The target was an acyl carrier protein (ACP) from Mycoplasmopsis, one of a family of small proteins that carry growing fatty acid chains. Its binding site was largely helical, with a hydrophobic patch bordered by acidic side chains.

Target sequence: MNTREIIIKKLQNLTKVKFNEDSLLEDLKIDSLDLAELIIEAEQAFEISIDDNKLNDVKTVKDVILLIENSN

Starting minibinder, 83 residues: MMSGAQREEFMRSHMRLIRGLRRRGFRLDPAEHRKLAANRLQDFLDVEDPEDPAFQALVDDLLEEIVELAAEDERRGGPAANQ

The two are predicted to dock like this:
């Protein structure tokens, strides 16, 4: 599975609401703890370091995917 | 059912995550611990129905150990230095 597919699978485990890349994390009921969990798991899985300051700019599913892909 | 080996693997991975969250300034109450543990255990065991009482009971059992270990990690995070 590529990076995008892995992130989408983890998001599917965090929300029961169906989504696409344009979906707002807020609308999916994904809070800051959920996002931090995903980020820590991604850092470990891909052996990368994600800048916490960039997390403030993440609002949509696409934003999460791009943040992790650009750090990988 | 969860084997002893599966339990050890899950707990090791989960406590690593808890320590990572603490480093980022997250302090989890018991409800937050339960939500996190239930979601991750469902994925770990590939459980189809998370509302299954057997699964919920397993989450509750692991939760007791998770909360105790998290509290223990906080106490040991003090000035206990290797001589």
């Amino acid at each position: 599975m590529n990076t995008r597919e892995i992130i989408i699978k983890k998001l599917q485990n965090l929300t029961k609401v169906k989504f696409n890349e344009d979906s707002l994390l807020e609308d999916l009921k994904i809070d800051s703890l959920d996002l931090a969990e995903l980020i820590i798991e991604a850092e470990q899985a891909f052996e990368i370091s994600i800048d916490d300051n960039k997390l403030n700019d993440v609002k949509t599913v696409k934003d999460v995917i791009l943040l992790i892909e650009n750090s990988n | 059912m969860m084997s002893g080996a599966q339990r050890e693997e899950f707990m090791r991975s989960h406590m690593r995550l808890i320590r990572g969250l603490r480093r980022r300034g997250f302090r989890l109450d018991p409800a937050e611990h339960r939500k996190l543990a239930a979601n991750r255990l469902q994925d770990f065991l590939d459980v189809e129905d998370p509302e299954d009482p057997a699964f919920q009971a397993l989450v509750d059992d692991l939760l007791e150990e998770i909360v105790e270990l998290a509290a223990e990690d906080e106490r040991r995070g003090g000035p206990a230095a290797n001589q």

All structures and outcomes here were computed rather than measured, so every effect on binding is a prediction.

In the starting design, Leu17, Leu21 and Arg24 of the binder's first helix, with Phe26 and Leu28 of the following loop, covered the target patch formed by Leu33, Ala36 and Ile40. The binder's second helix lay alongside, facing target residues from Asp31 to Glu41. Each trial mutated the best binder so far, called the current lead, and was compared with it.

Trial 1 introduced Arg24→Ala, and the predicted binding outlook was negative. The arginine had rested against target Ile40 and formed salt bridges with target Glu43 and Asp52. Alanine has neither that reach nor that charge, which may explain the decline, although the variant could not be placed reliably on the target.

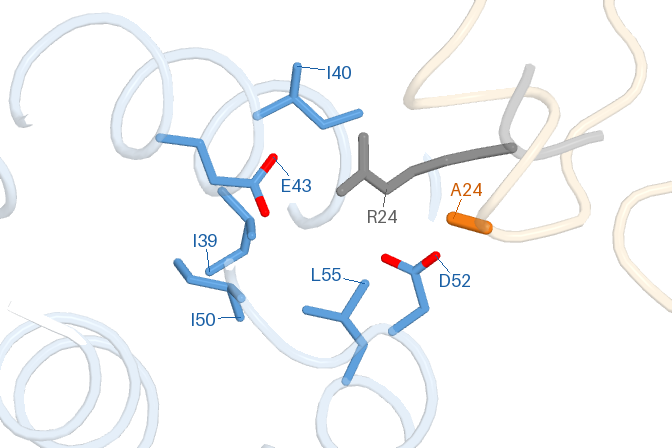
Arg24→Ala near target Ile40, Glu43 and Asp52, with the old side chain in gray, the new one in orange and target residues in blue. Only one of the repeated predictions is pictured each time, with dashes for its possible hydrogen bonds; the text counts only contacts that most of the models share.

In trial 2, there was reason to expect that Arg24→Asn made binding weaker. Again, no dependable binding arrangement emerged. Asparagine is polar but short and neutral, so polarity alone seemed a poor substitute for a positive charge beside the target's carboxylates.

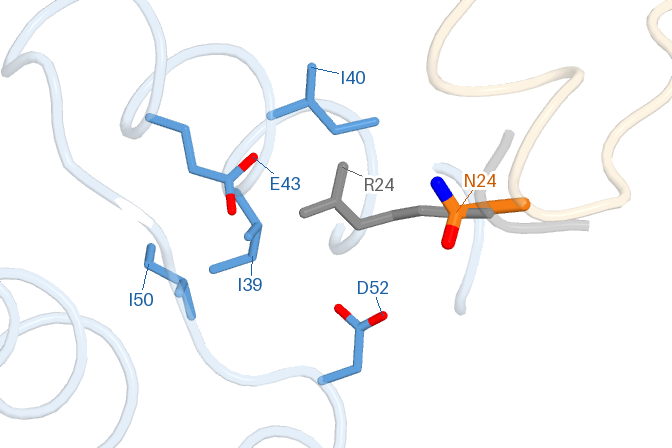
Arg24→Asn beside target Ile40, Glu43 and Asp52.

In the models for trial 3, Arg24→Gly appeared to compromise binding severely. The binder's position on the target was uncertain. Glycine removes the side chain altogether and also tends to destabilize helices, a possible reason why it fared worse than alanine.

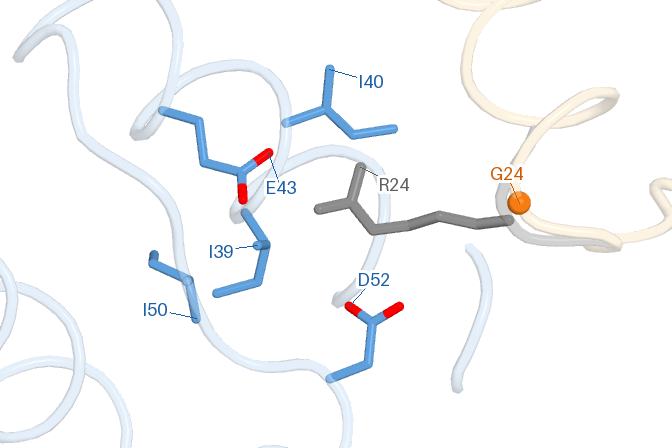
Arg24→Gly, overlaid on the earlier design's pose, with target Ile40, Glu43 and Asp52.

For Glu32→Asp, in trial 4, the computed binding outlook was positive. This residue in the binder's second helix lay against target Leu33 both before and after the mutation. Aspartate kept the negative charge on a side chain shorter by one methylene group, but the unchanged contact did not explain the gain. The variant became the current lead.

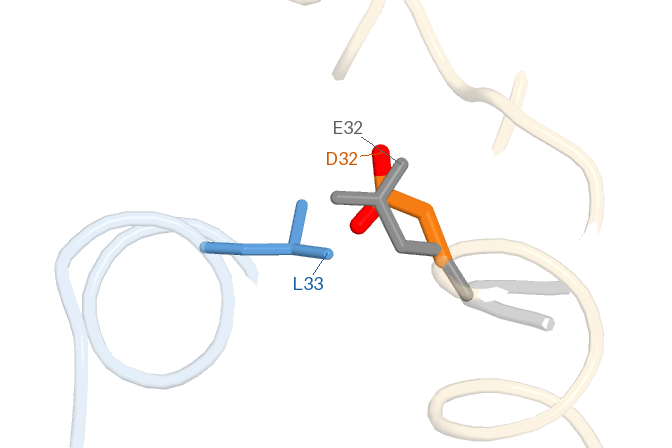
Glu32→Asp next to target Leu33.

Trial 5 tested Arg24→Met, which was expected to make binding weaker. Methionine kept the contact with target Ile40 and also lay against target Ala36, Asp52 and Leu55, but the salt bridges disappeared and the binder shifted. Added nonpolar packing apparently could not repay the loss of charge pairing.

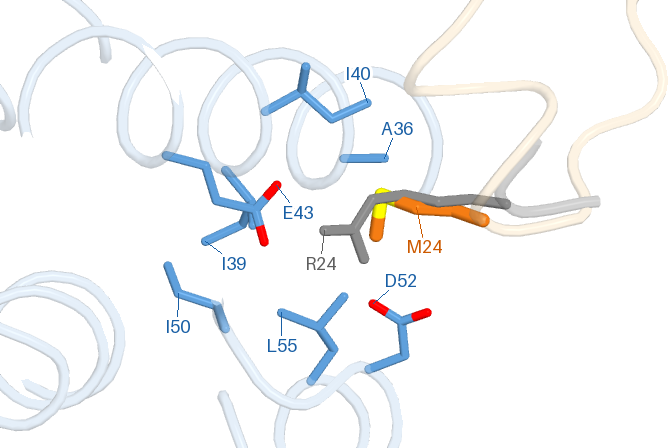
Arg24→Met among target Ala36, Ile40, Glu43, Asp52 and Leu55.

Trial 6 combined Arg24→Phe with Arg40→Asn, and the pair appeared to compromise modelled binding. The phenylalanine ring met target Ile40, Asp52 and Leu55 but could form no salt bridge. In the second helix, binder Arg40 had paired with target Glu41, whereas asparagine only grazed target Glu37 and Glu41. The result fitted the earlier losses at binder position 24, though neither mutation's share could be isolated.

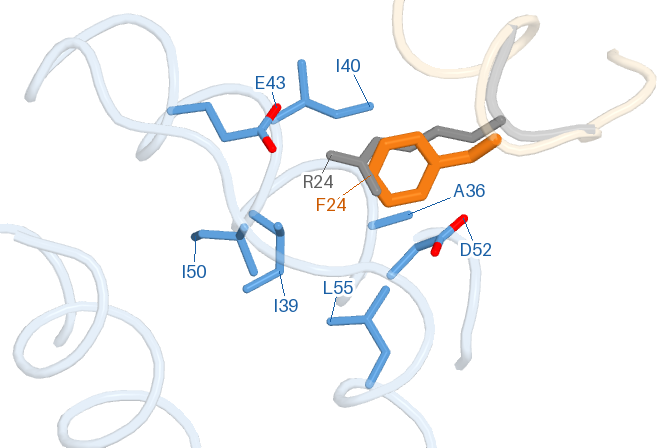
Arg24→Phe with target Ile40, Glu43, Asp52 and Leu55.

Trial 7 repeated Arg24→Asn, now in the binder carrying Asp32, and the predicted outlook for binding was negative. This time the contacts could be read: asparagine scarcely reached target Ile40, and the links to target Glu43 and Asp52 were gone. A new contact between binder Arg16 and target Gln44 was evidently too little to compensate.

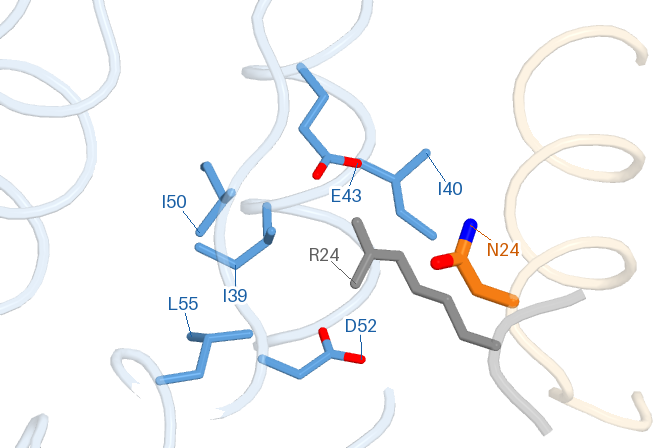
Arg24→Asn with target Ile40, Glu43, Asp52 and Leu55.

In trial 8, Lys35→Ile and Asn39→Thr together gave reason to expect weaker binding. Both sat in the binder's second helix, where Lys35 had formed salt bridges with target Asp31 and Asp34, and Asn39 had brushed target Leu14 and Glu37. Neither replacement held a steady contact. Binder Asp32 also lost touch with target Leu33, while binder Arg16 settled against target Gln44. Loss of the lysine's charge was a plausible cause, but the mutations were not tested separately.

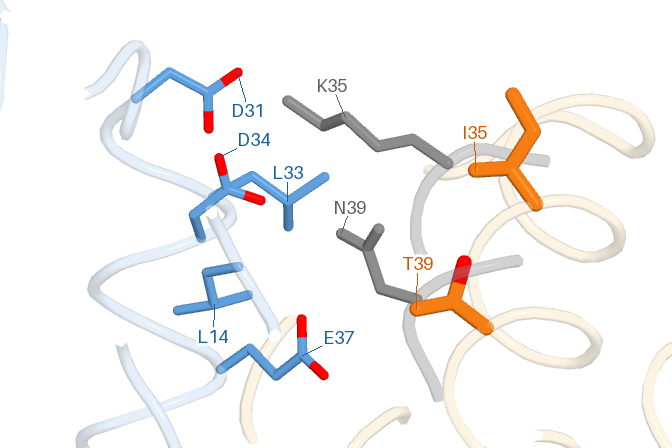
Lys35→Ile and Asn39→Thr near target Leu14, Asp31, Asp34 and Glu37.

As modelled in trial 9, Leu21→Val with Leu28→Lys appeared to damage binding greatly. Binder Leu21 had covered target Leu33, Ala36 and Ile40, and binder Leu28 had leaned on target Leu33. The variant had no reliable placement. The shorter valine may have left a gap, and lysine may have put a charge against a nonpolar surface; either or both could have been responsible.

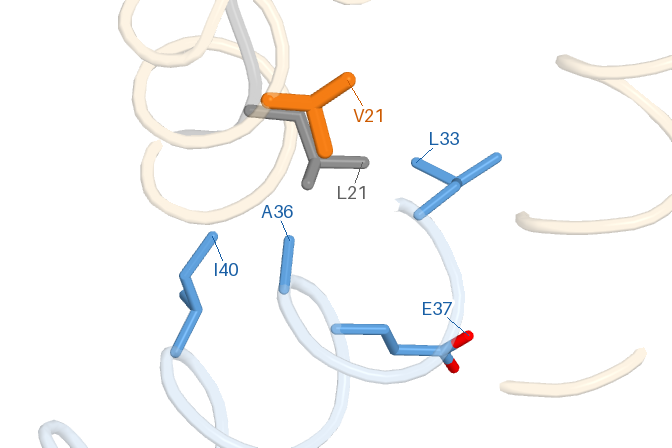
Leu21→Val facing target Leu33, Ala36, Glu37 and Ile40.

Trial 10 introduced Lys35→Trp, for which the computed binding outlook was strongly negative. No trustworthy arrangement of the complex was found. A bulky, neutral indole cannot replace lysine's salt bridges to target Asp31 and Asp34, and it may also have been hard to accommodate.

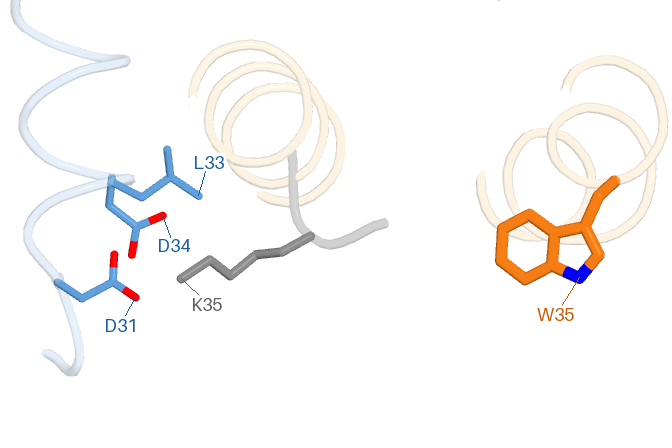
Lys35→Trp, overlaid on the earlier design's pose, with target Asp31, Leu33 and Asp34.

In trial 11, there was reason to expect that Phe26→Leu made binding weaker. From the binder's loop, phenylalanine had spanned target Ser32, Leu33 and Ala36, of which leucine retained only Leu33. Binder Arg16 gained a contact with target Gln44, but the result suggested that the breadth of the ring mattered as well as its hydrophobicity.

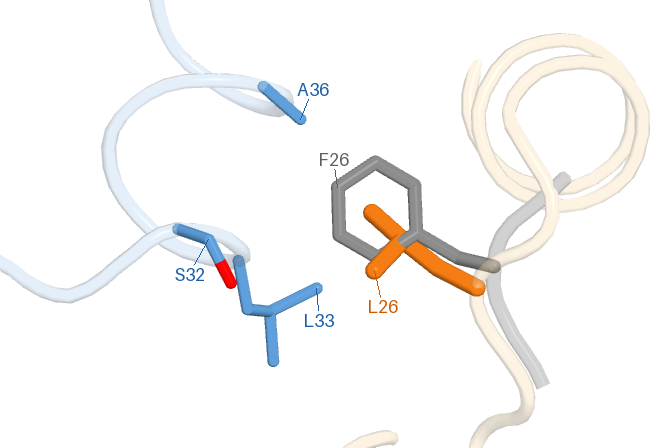
Phe26→Leu beside target Ser32, Leu33 and Ala36.

According to the predictions for trial 12, Lys35→Leu compromised binding severely. The variant could not be positioned with confidence. Leucine suits a helix and is much smaller than tryptophan, so bulk alone was an unlikely explanation. What isoleucine, tryptophan and leucine all lacked was a positive charge to pair with target Asp31 and Asp34.

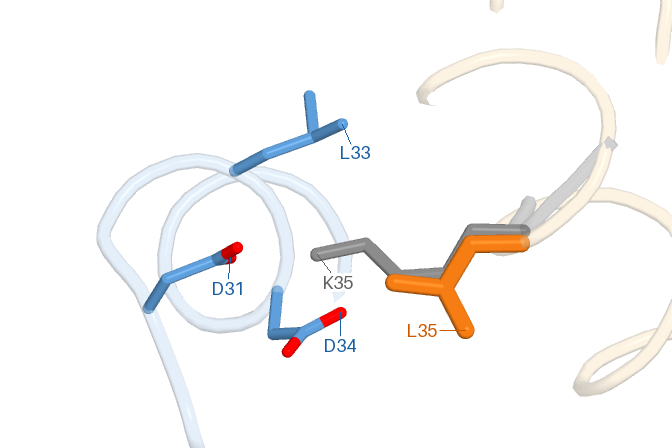
Lys35→Leu, overlaid on the earlier design's pose, with target Asp31, Leu33 and Asp34.

Trial 13 paired Leu17→Gln with Phe26→Tyr, and the predicted binding outlook was negative. At binder position 17, glutamine kept the contact with target Ile40, lost that with target Glu37 and formed a hydrogen bond to target Gln44. Tyrosine still covered target Leu33 and Ala36 but no longer Ser32. Both mutations brought polar groups to a hydrophobic face, perhaps at a cost in shedding water that the hydrogen bond did not repay.

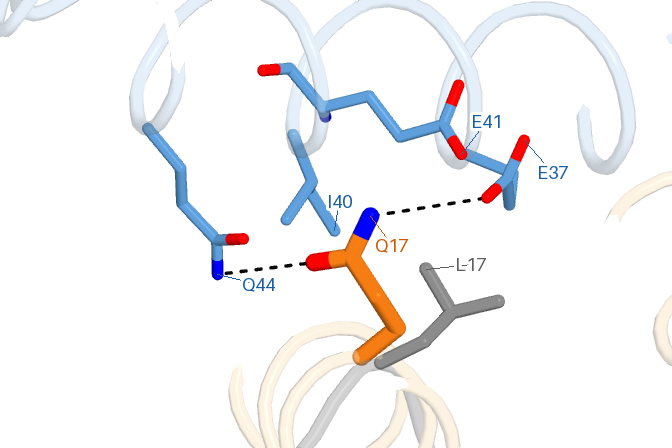
Leu17→Gln near target Glu37, Ile40, Glu41 and Gln44.

In trial 14, Leu21→Phe with Leu28→Phe was expected to make binding much weaker. Binder Phe21 kept the contacts with target Leu33, Ala36 and Ile40 and added target Glu37, while binder Phe28 stayed against target Leu33. These contacts did not account for the large decline. One or both rigid rings may have fitted poorly in space that suited leucine.

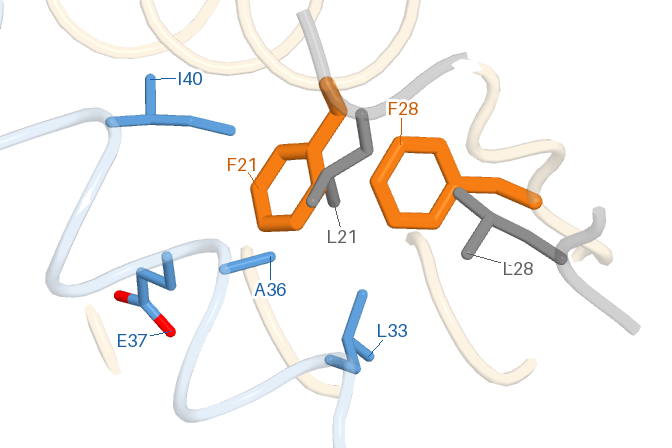
Leu21→Phe and Leu28→Phe with target Leu33, Ala36, Glu37 and Ile40.

In the models for trial 15, Asn39→His with Glu51→Asp appeared to boost binding. Where asparagine had only skimmed target Leu14 and Glu37, histidine packed against both and formed a hydrogen bond to that glutamate. Binder residue 51, in a loop, made only glancing contact with target Lys16 before and after, and binder Arg40 gained packing against target Glu41. The histidine, a ring able both to pack and to donate a hydrogen bond, offered a possible explanation, but the gain could be credited only to the pair. Both mutations joined Asp32 in the current lead.

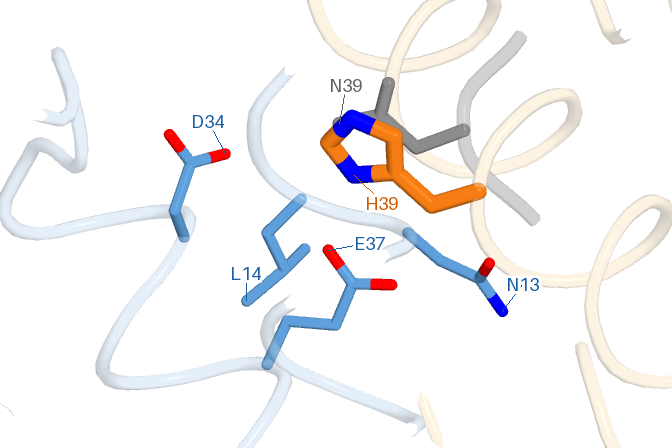
Asn39→His among target Asn13, Leu14, Asp34 and Glu37.

For Arg40→Gln, in trial 16, the computed binding outlook was positive. Arginine had packed against target Glu41 and formed a salt bridge with it, whereas glutamine made only light contact with target Glu37 and Glu41. The contacts did not explain the improvement, which showed that a salt bridge in a model need not be worth keeping. Gln40 was carried forward in the current lead.

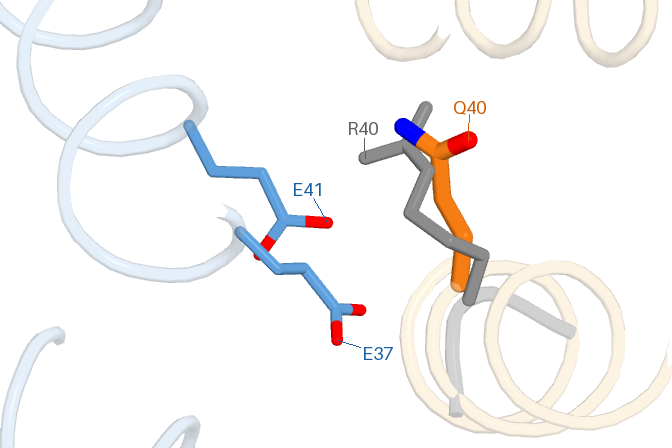
Arg40→Gln beside target Glu37 and Glu41.

In trial 17, there was reason to expect that Gln42→Thr made binding neither stronger nor weaker. From the binder's second helix, glutamine had rested on target Asn13 and formed a hydrogen bond to it, while threonine hardly reached it. That bond may have offered little advantage over bonds to water. The current lead kept Gln42.

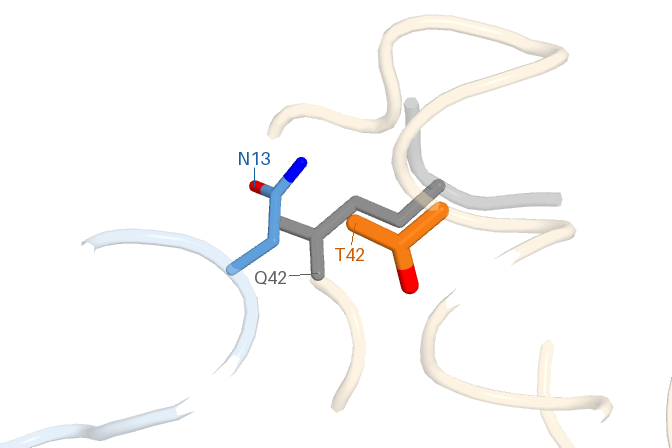
Gln42→Thr next to target Asn13.

Trial 18 combined Arg16→Thr with Leu36→Asn, which together appeared to compromise predicted binding. In the first helix, threonine packed against target Gln44, which arginine had only brushed. In the second, leucine had lain against target Glu37, but asparagine made only marginal contact with target Leu33 and Glu37. Losing the leucine's nonpolar surface may have outweighed the new contact, although the effects were not separated. The current lead was retained.

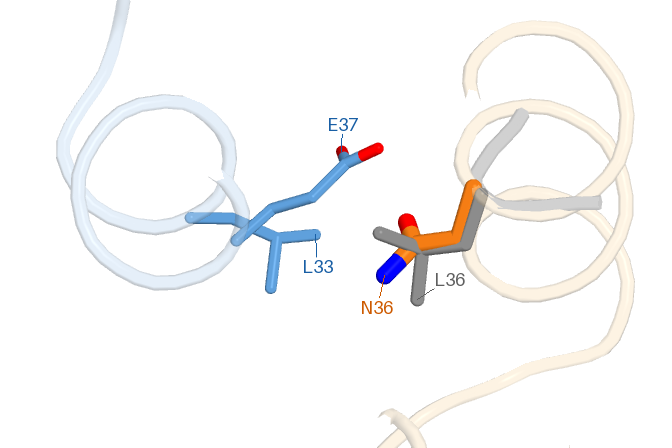
Leu36→Asn near target Leu33 and Glu37.

The best design overall was that of trial 16, carrying Glu32→Asp, Asn39→His, Arg40→Gln and Glu51→Asp. It ranked far above the starting design, and its interface was predicted with confidence.

Final sequence: MMSGAQREEFMRSHMRLIRGLRRRGFRLDPADHRKLAAHQLQDFLDVEDPDDPAFQALVDDLLEEIVELAAEDERRGGPAANQ

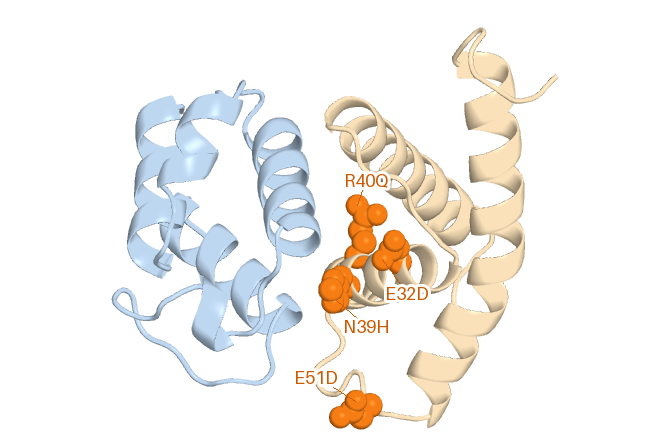
The whole final complex, with the target in pale blue, the binder in pale orange and the side chains that differ from the start as orange spheres.

Taken together, the predictions favored a binder with a hydrophobic center flanked by well-placed charges. At the center, binder Leu17, Leu21, Phe26 and Leu28 covered target Leu33, Ala36 and Ile40, with binder Leu36 beside them on target Glu37. Phenylalanine was preferred to leucine at position 26, while the support for the leucines came only from paired mutations. The clearest preference was for long, positive side chains on the flanks: binder Arg24 for target Glu43 and Asp52, and binder Lys35 for target Asp31 and Asp34.

Elsewhere, the favored binder had the short, acidic Asp32 against target Leu33, the polar ring of His39 against target Leu14 and Glu37, and neutral Gln40 near target Glu41. Binder position 42 tolerated either glutamine or threonine. In the final model, binder Asp43, Asp46 and Asp51 formed salt bridges with target Lys10, Lys9 and Lys16, respectively, though no trial isolated their value.

The predictions argued against removing the charge at binder positions 24 and 35, even in exchange for extra packing, and against resizing the central hydrophobic side chains or making them polar. They also argued against answering every acidic target residue with a positive charge, since glutamine fared better than arginine at binder position 40.